Interviewer: The target is a winged helix-turn-helix transcriptional regulator from Methanobrevibacter, possibly just one domain of it.

Target sequence: MEEKLNKDEIWDLIGFIKISQTRYNTLKALEKDFLMPSEISRRTGIRTSQVSSALQKMKARGLVVCKNEHVRKGRIYMITEKGSMLLDMLDNNI

Starting nanobody: EVQLQASGGGLVQPGGSLRLSCAASGIISENYIVSWYRQAPGKQREVVATIAGRSYTIYQDSVEGRFTISRDMAKNTVYLQMNSLKPEDTAVYFCNAENVLNPDENYWGQGTQVTVSS

A model of the two together, with the target as the first chain:
């Protein structure tokens, strides 16, 4: 039962990323770097507000973390092991 | 088309170890989710371990800490290291591969028997 739910979580995360190019591109930008939303925006061409929204949604799902949660500005994000797993499965082989 | 074959089963005493192998005839790349399932007589098939991407692993609670799933991309093979085996681990073990890029590609292999008894 619990193992079935864990596999379902993986499939849910796959769909969560595949449905949104913004989420995928935001996650991809963090593959090798720790970045602020403005830096991700510049690299991807996605508006900073859309990047910030994607980061919050992905953080809620455990795909990214904020390295400095306590600051009000200049938050830096990092990909998690779970986020890296999604890039492994979806990256460039699509 | 991918064909999967699980091997490495056998008879062991409680507390023993076995290493199962799941060899694929086709390429099982990082875009596959690979799982080990087991089925004891009269019971439903259940997932015991899953590996997604290169190294993201999930375990059934009853085997966590005792079983380790891993993959060797160069050998196109997924392993299940089973330690501290118990009689309740007795089952036929199967491997399964699912392609996340094409959900219709869902492959099952024939199983390998694991028996844990004195």
């Amino acid at each position: 039962m619990e193992e079935k739910l864990n596999k379902d979580e993986i499939w849910d995360l796959i769909g969560f990323i595949k449905i949104s190019q913004t989420r995928y591109n935001t996650l991809k930008a963090l593959e090798k770097d720790f970045l602020m939303p403005s830096e991700i925006s510049r690299r991807t061409g996605i508006r900073t507000s859309q990047v910030s929204s994607a980061l919050q949604k992905m953080k809620a799902r455990g795909l990214v973390v904020c390295k400095n949660e306590h600051v009000r500005k200049g938050r830096i994000y990092m990909i998690t092991e779970k986020g890296s797993m999604l890039l492994d499965m979806l990256d460039n082989n699509i | 088309e991918v064909q999967l074959q699980a091997s490495g089963g056998g008879l062991v005493q409680p507390g023993g170890s076995l290493r199962l192998s799941c060899a694929a005839s086709g390429i099982i790349s990082e875009n596959y989710i690979v799982s080990w399932y087991r089925q004891a007589p009269g019971k439903q098939r259940e997932v015991v371990a899953t590996i997604a991407g290169r190294s993201y692993t999930i375990y059934q609670d009853s085997v966590e800490g005792r079983f380790t799933i891993s993959r060797d991309m160069a050998k196109n093979t997924v392993y299940l290291q089973m330690n501290s085996l118990k009689p309740e681990d007795t089952a036929v073990y199967f491997c399964n591969a699912e392609n996340v890029l094409n959900p219709d590609e869902n492959y099952w292999g024939q199983g390998t028997q694991v028996t844990v008894s004195s």

How does the nanobody sit?

Designer: Mostly against the target's helices. Every structure and outcome here is a model's prediction, plausible but never measured. Numbering each chain sequentially, the binder's Ile33, Ala52 and Val100 cover a hydrophobic patch made of the target's Ile10, Trp11, Ile14, Met85 and Met89. The binder's Ser35, Tyr37 and Glu98 surround the target's Lys7, and its Arg54 forms a salt bridge with the target's Asp88. Each step mutates the parent, meaning the best design so far.

Interviewer: If I introduce Asn31→Asp + Ile33→Met + Glu98→Ile, does predicted binding go down?

Designer: Yes, sharply, and no reliable pose emerges. In the parent, CDR1's Asn31 grazes the target's Asp88, Ile33 lies on the hydrophobic patch, and CDR3's Glu98 pairs with the target's Lys7. Losing that salt bridge or putting acid near acid could hurt, but the mutations can't be separated.

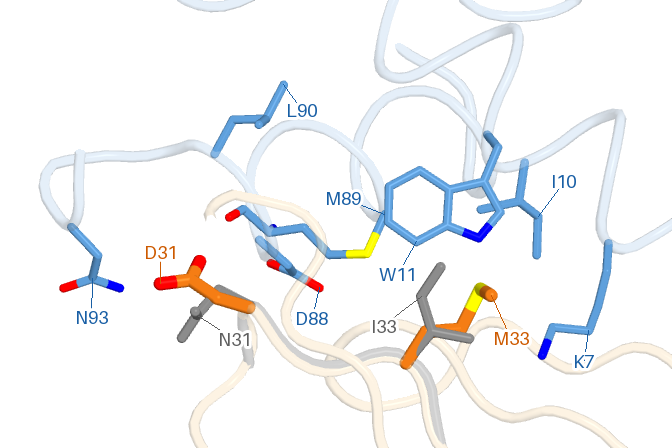
Ile33→Met and Asn31→Asp overlaid on the parent's pose, with old side chains gray, new ones orange, and target residues such as Trp11, Asp88 and Met89 blue. Each close-up shows one of several predicted models, with close polar atoms joined by dashes; some don't hold up in repeat predictions, and the text doesn't count them.

Interviewer: Does Gly53→Asp leave predicted affinity intact?

Designer: No, it falls steeply, with no dependable pose. This CDR2 glycine skims the target's Met85, Asp88 and Met89. Aspartate probably brings unwelcome bulk and charge.

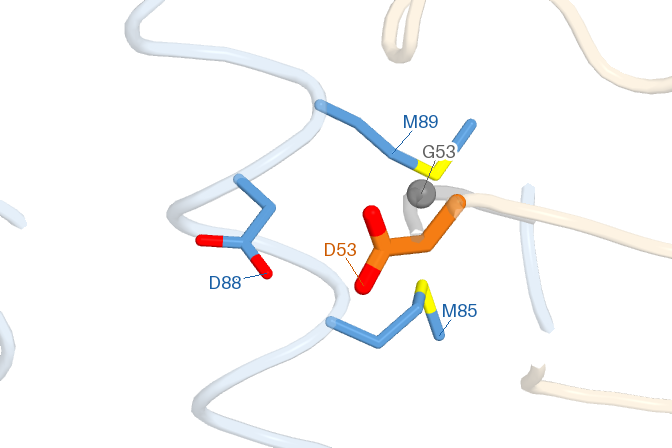
Gly53→Asp beside the target's Met85, Asp88 and Met89.

Interviewer: Compare Tyr59→Phe with the parent: which is predicted to bind more tightly?

Designer: Neither; they look equivalent, so the parent stays. Neither ring at this CDR2 position steadily touches the target, which may be why the hydroxyl is dispensable.

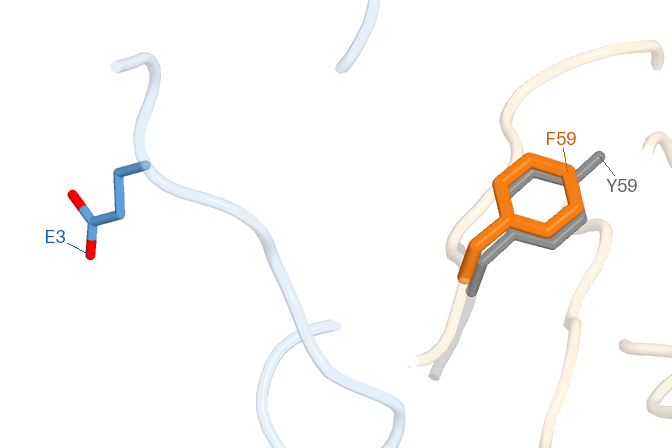
Tyr59→Phe with the target's Glu3.

Interviewer: With Ala52→Val + Arg54→Ser + Tyr56→Arg, does modelled binding weaken?

Designer: Yes, greatly, and the placement becomes uncertain. All three lie in CDR2. Serine cannot keep Arg54's salt bridge, and arginine replaces a ring resting on the target's Lys82 and Met85, though no single cause is isolated.

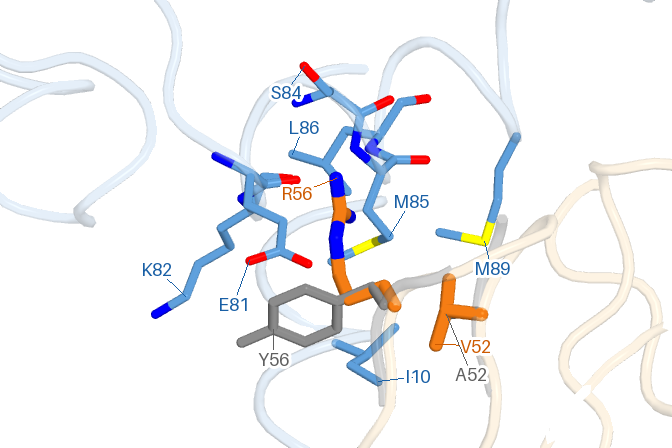
Tyr56→Arg and Ala52→Val overlaid on the parent's pose near the target's Lys82, Met85 and Met89.

Interviewer: Does expected affinity survive Ile33→Tyr + Arg54→Pro + Ile58→Asn?

Designer: No, it plunges, without a credible pose. Tyrosine may crowd the hydrophobic patch, proline lacks arginine's charge, and asparagine makes CDR2's contact with the target's Ile10 polar. Any could contribute.

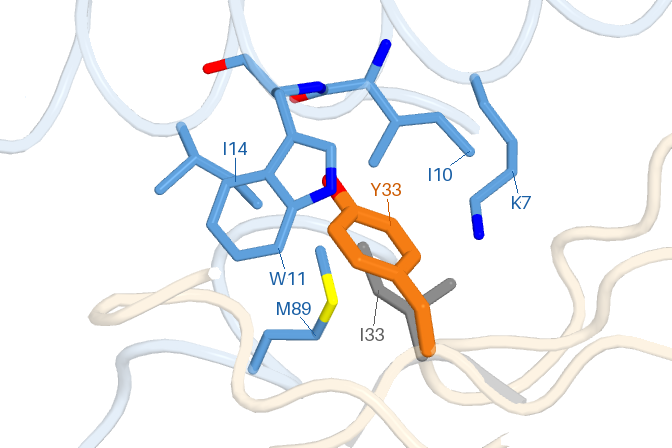
Ile33→Tyr overlaid on the parent's pose by the target's Ile10, Trp11 and Met89.

Interviewer: Which should bind better in the model, Glu30→Ser or the parent?

Designer: They look alike, so the parent remains. CDR1's Glu30 sits against the target's Asp88, negative beside negative. Serine removes that pairing and hydrogen-bonds to Asp88's backbone, yet brings no clear gain.

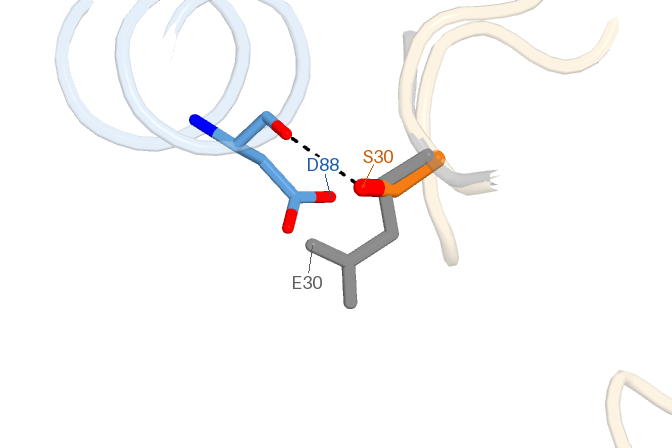
Glu30→Ser beside the target's Asp88.

Interviewer: If I make Ala52→Val alone, does computed binding drop?

Designer: Yes, heavily, leaving no trustworthy pose. Alanine's methyl nestles against the target's Met85 and Met89, apparently with no room for branching. This mutation alone could account for the loss in the earlier combination containing it.

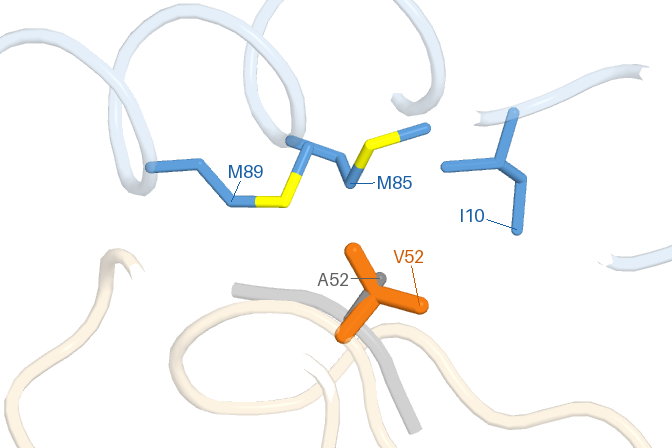
Ala52→Val by the target's Ile10, Met85 and Met89.

Interviewer: Is predicted affinity preserved with Gly53→Leu + Tyr59→Ile + Leu101→Gln?

Designer: No, it is far lower, and the model cannot settle on a pose. Tyr59 has no steady contact, and CDR3's Leu101 only brushes the target's Met89 and Leu90. Crowding at position 53 is plausible but unproven.

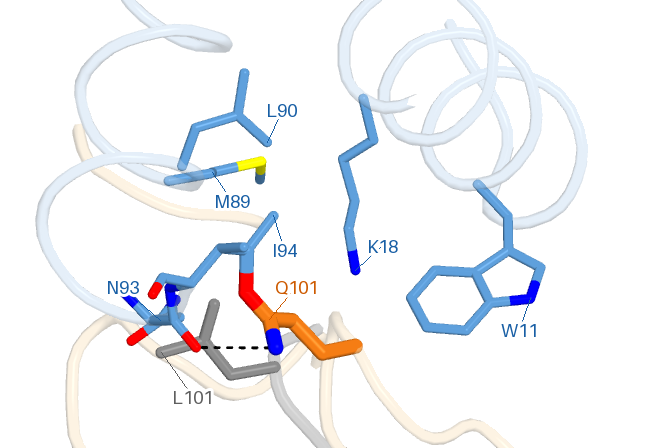
Leu101→Gln near the target's Met89 and Leu90.

Interviewer: Between Gly53→Asn + Tyr59→Phe + Val100→Ala and the parent, which has stronger predicted binding?

Designer: The parent, by far; the variant has no convincing pose. Phe59 is tolerated alone, so suspicion falls on filling the glycine's space or trimming CDR3's Val100, which covers the target's Trp11, Ile14 and Met89.

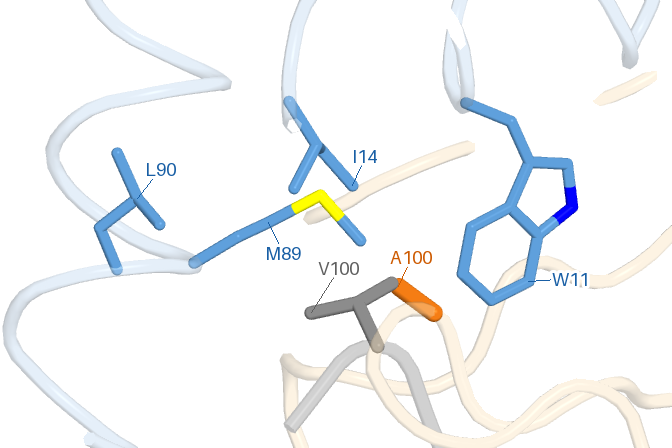
Val100→Ala by the target's Trp11, Ile14 and Met89.

Interviewer: Does Asn31→Tyr lower modelled binding?

Designer: Yes, it drops. Where asparagine hardly touches, tyrosine leans on the target's Met89. But the binder's Arg54 loses its packing against the target's Asp88, and Val100 its backbone hydrogen bond to the target's Lys18. The ring seems to cost more than it adds.

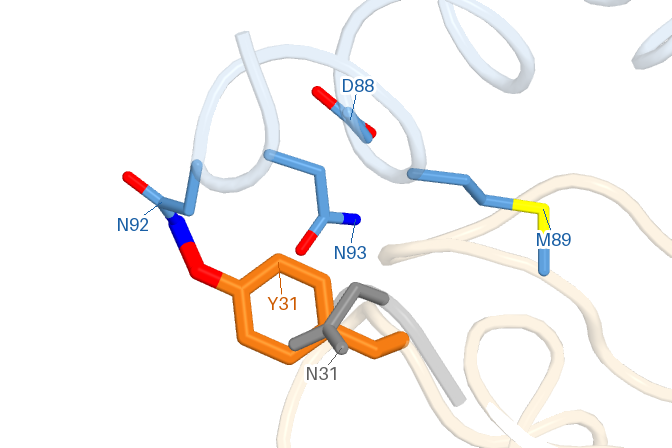
Asn31→Tyr near the target's Asp88 and Met89.

Interviewer: Does Ala52→Ile + Tyr59→Arg + Val100→Gln maintain expected affinity?

Designer: No, it falls a long way, with no reliable placement. Isoleucine enlarges a position where valine already seems too big, and glutamine brings a polar amide to the hydrophobic patch. Their shares, and arginine's, are unknown.

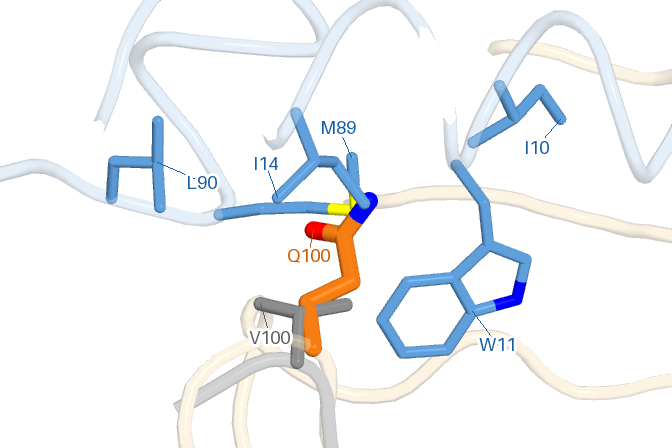
Val100→Gln overlaid on the parent's pose by the target's Trp11, Ile14 and Met89.

Interviewer: Set Leu101→Tyr against the parent: which is the tighter predicted binder?

Designer: Neither, so the parent stands. Leucine's contact is glancing, whereas tyrosine rests on the target's Leu90 and hydrogen-bonds to the backbones of Leu90 and Asn92. The contacts don't explain the lack of improvement.

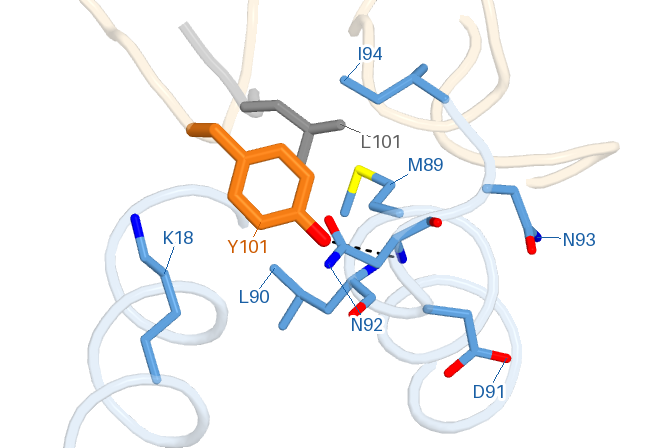
Leu101→Tyr beside the target's Leu90 and Asn92.

Interviewer: If I introduce Ser35→Met + Thr50→Ser + Ile58→Val, does predicted binding decline?

Designer: Yes, drastically, and no firm pose remains. Methionine cannot replace Ser35's hydrogen bond to the target's Lys7. The other two mutations shorten side chains touching the target's Lys7 and Ile10, so the damage may be shared.

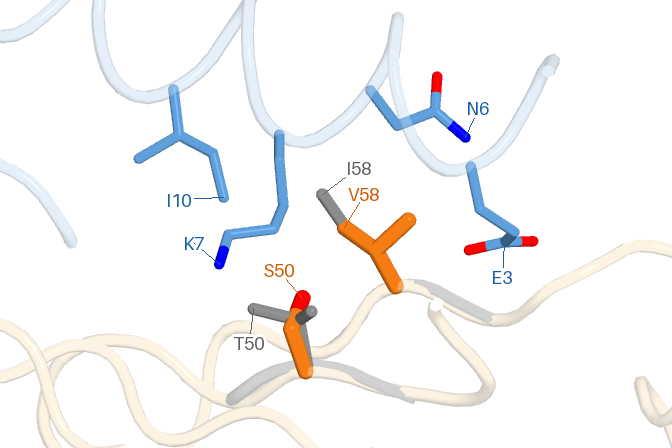
Ile58→Val and Thr50→Ser overlaid on the parent's pose near the target's Asn6, Lys7 and Ile10.

Interviewer: Does Ala52→Asn leave computed affinity intact?

Designer: No, it drops severely, with the pose unresolved. Asparagine is bigger than alanine, and polar besides, which probably suits the space by the target's two methionines poorly.

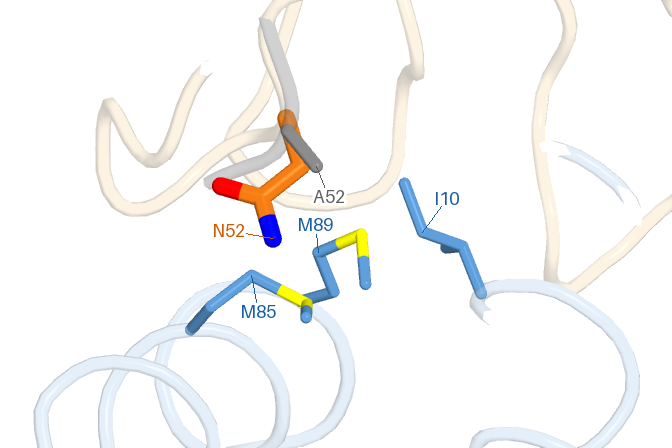
Ala52→Asn by the target's Met85 and Met89.

Interviewer: Which is expected to bind more tightly, Glu30→Asn or the parent?

Designer: The variant, which becomes the parent. Asparagine removes the like charge and hydrogen-bonds to the backbone of the target's Asp88. Serine does that too without benefit, so the difference may lie next door, where the binder's Asn31 gains a hydrogen bond to the backbone of the target's Asp91.

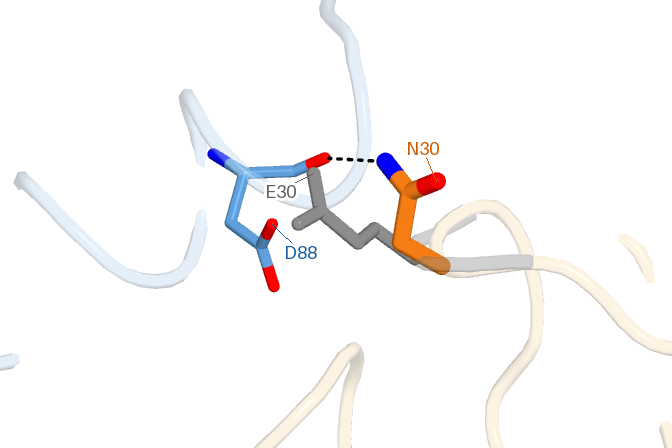
Glu30→Asn beside the target's Asp88.

Interviewer: With Asn31→Gln + Ser35→Arg + Asn99→Leu, does modelled binding go down?

Designer: Yes, by a lot, and the binder shifts. Gln31 keeps a hydrogen bond to the target's Met89 backbone but loses the one to Asp91, while CDR3's Leu99 gives up a faint touch on the target's Trp11. The binder's positions 35 and 37 both lose their hydrogen bonds to the target's Lys7. Arginine beside lysine is suspect, though not tested alone.

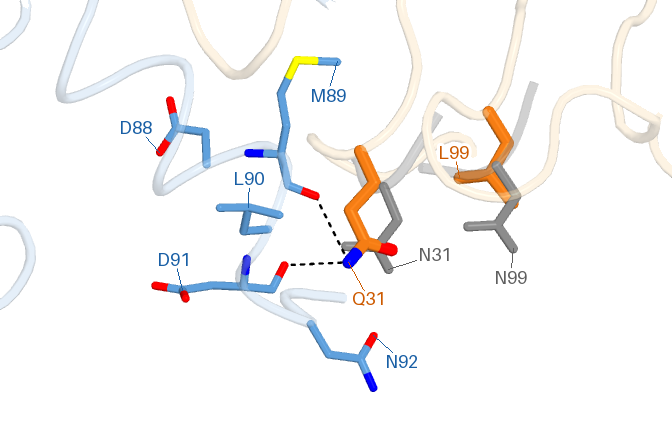
Asn31→Gln and Asn99→Leu with the target's Asp88, Met89 and Asp91.

Interviewer: Does predicted affinity hold with Ala52→Trp?

Designer: No, it collapses, and no credible pose appears. Tryptophan is hydrophobic, like the target's Met85 and Met89, but presumably much too large for alanine's place.

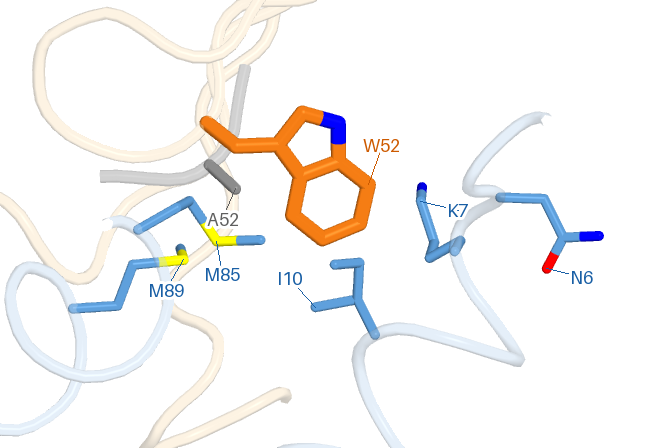
Ala52→Trp by the target's Ile10, Met85 and Met89.

Interviewer: Compare Ile33→Leu + Ile58→Leu + Leu101→Val with the parent: which has tighter predicted binding?

Designer: The variant, and it is carried forward. Leu33 touches the target's Ile10 as well as Trp11 and Met89. Leu58 keeps the target's Leu5 and Ile10 but leaves Asn6, and Val101 withdraws from Leu90 and Asn93. The binder's framework Val47 now meets the target's Leu5 as Tyr56 leaves it. Reshaping these hydrophobic side chains may improve the fit, but none earns individual credit.

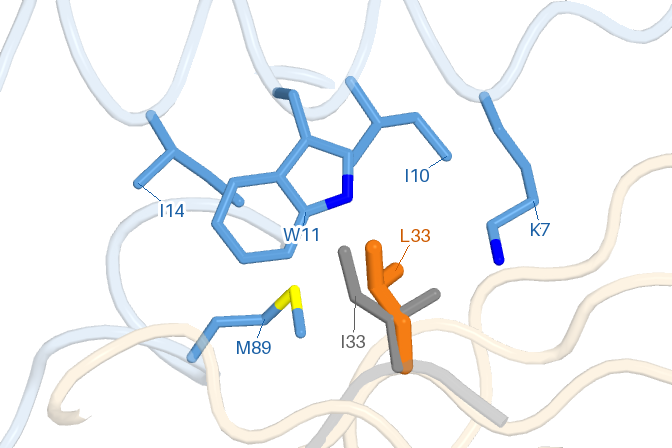
Ile33→Leu by the target's Ile10, Trp11 and Met89.

Interviewer: Which design is best overall?

Designer: That one, carrying Glu30→Asn + Ile33→Leu + Ile58→Leu + Leu101→Val. It is predicted to bind far better than the start, with moderate confidence in its interface.

Final sequence: EVQLQASGGGLVQPGGSLRLSCAASGIISNNYLVSWYRQAPGKQREVVATIAGRSYTLYQDSVEGRFTISRDMAKNTVYLQMNSLKPEDTAVYFCNAENVVNPDENYWGQGTQVTVSS

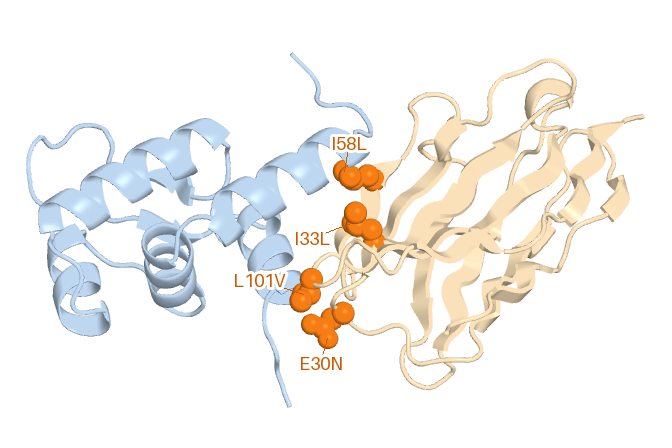
The final complex, with the target pale blue, the binder pale orange and mutated side chains as orange spheres.

Interviewer: What does this target want from a binder?

Designer: The predictions favor medium aliphatic side chains at binder positions 33, 58 and 100, covering the target's Leu5, Ile10, Trp11, Ile14 and Met89. They favor alanine at 52, where every larger replacement tried alone fares badly, and glycine at 53, though only aspartate is tested alone there.

The best design holds the target's Lys7 with Ser35, Tyr37 and Glu98, and its Asp88 with Arg54, although no step isolates those four. Asparagines at binder positions 30 and 31 suit the target's backbone at Asp88 and Met89, while positions 59 and 101 allow some variation. The predictions argue against bulk at 31 and 52, acid at 53, and assuming that extra contacts mean tighter binding.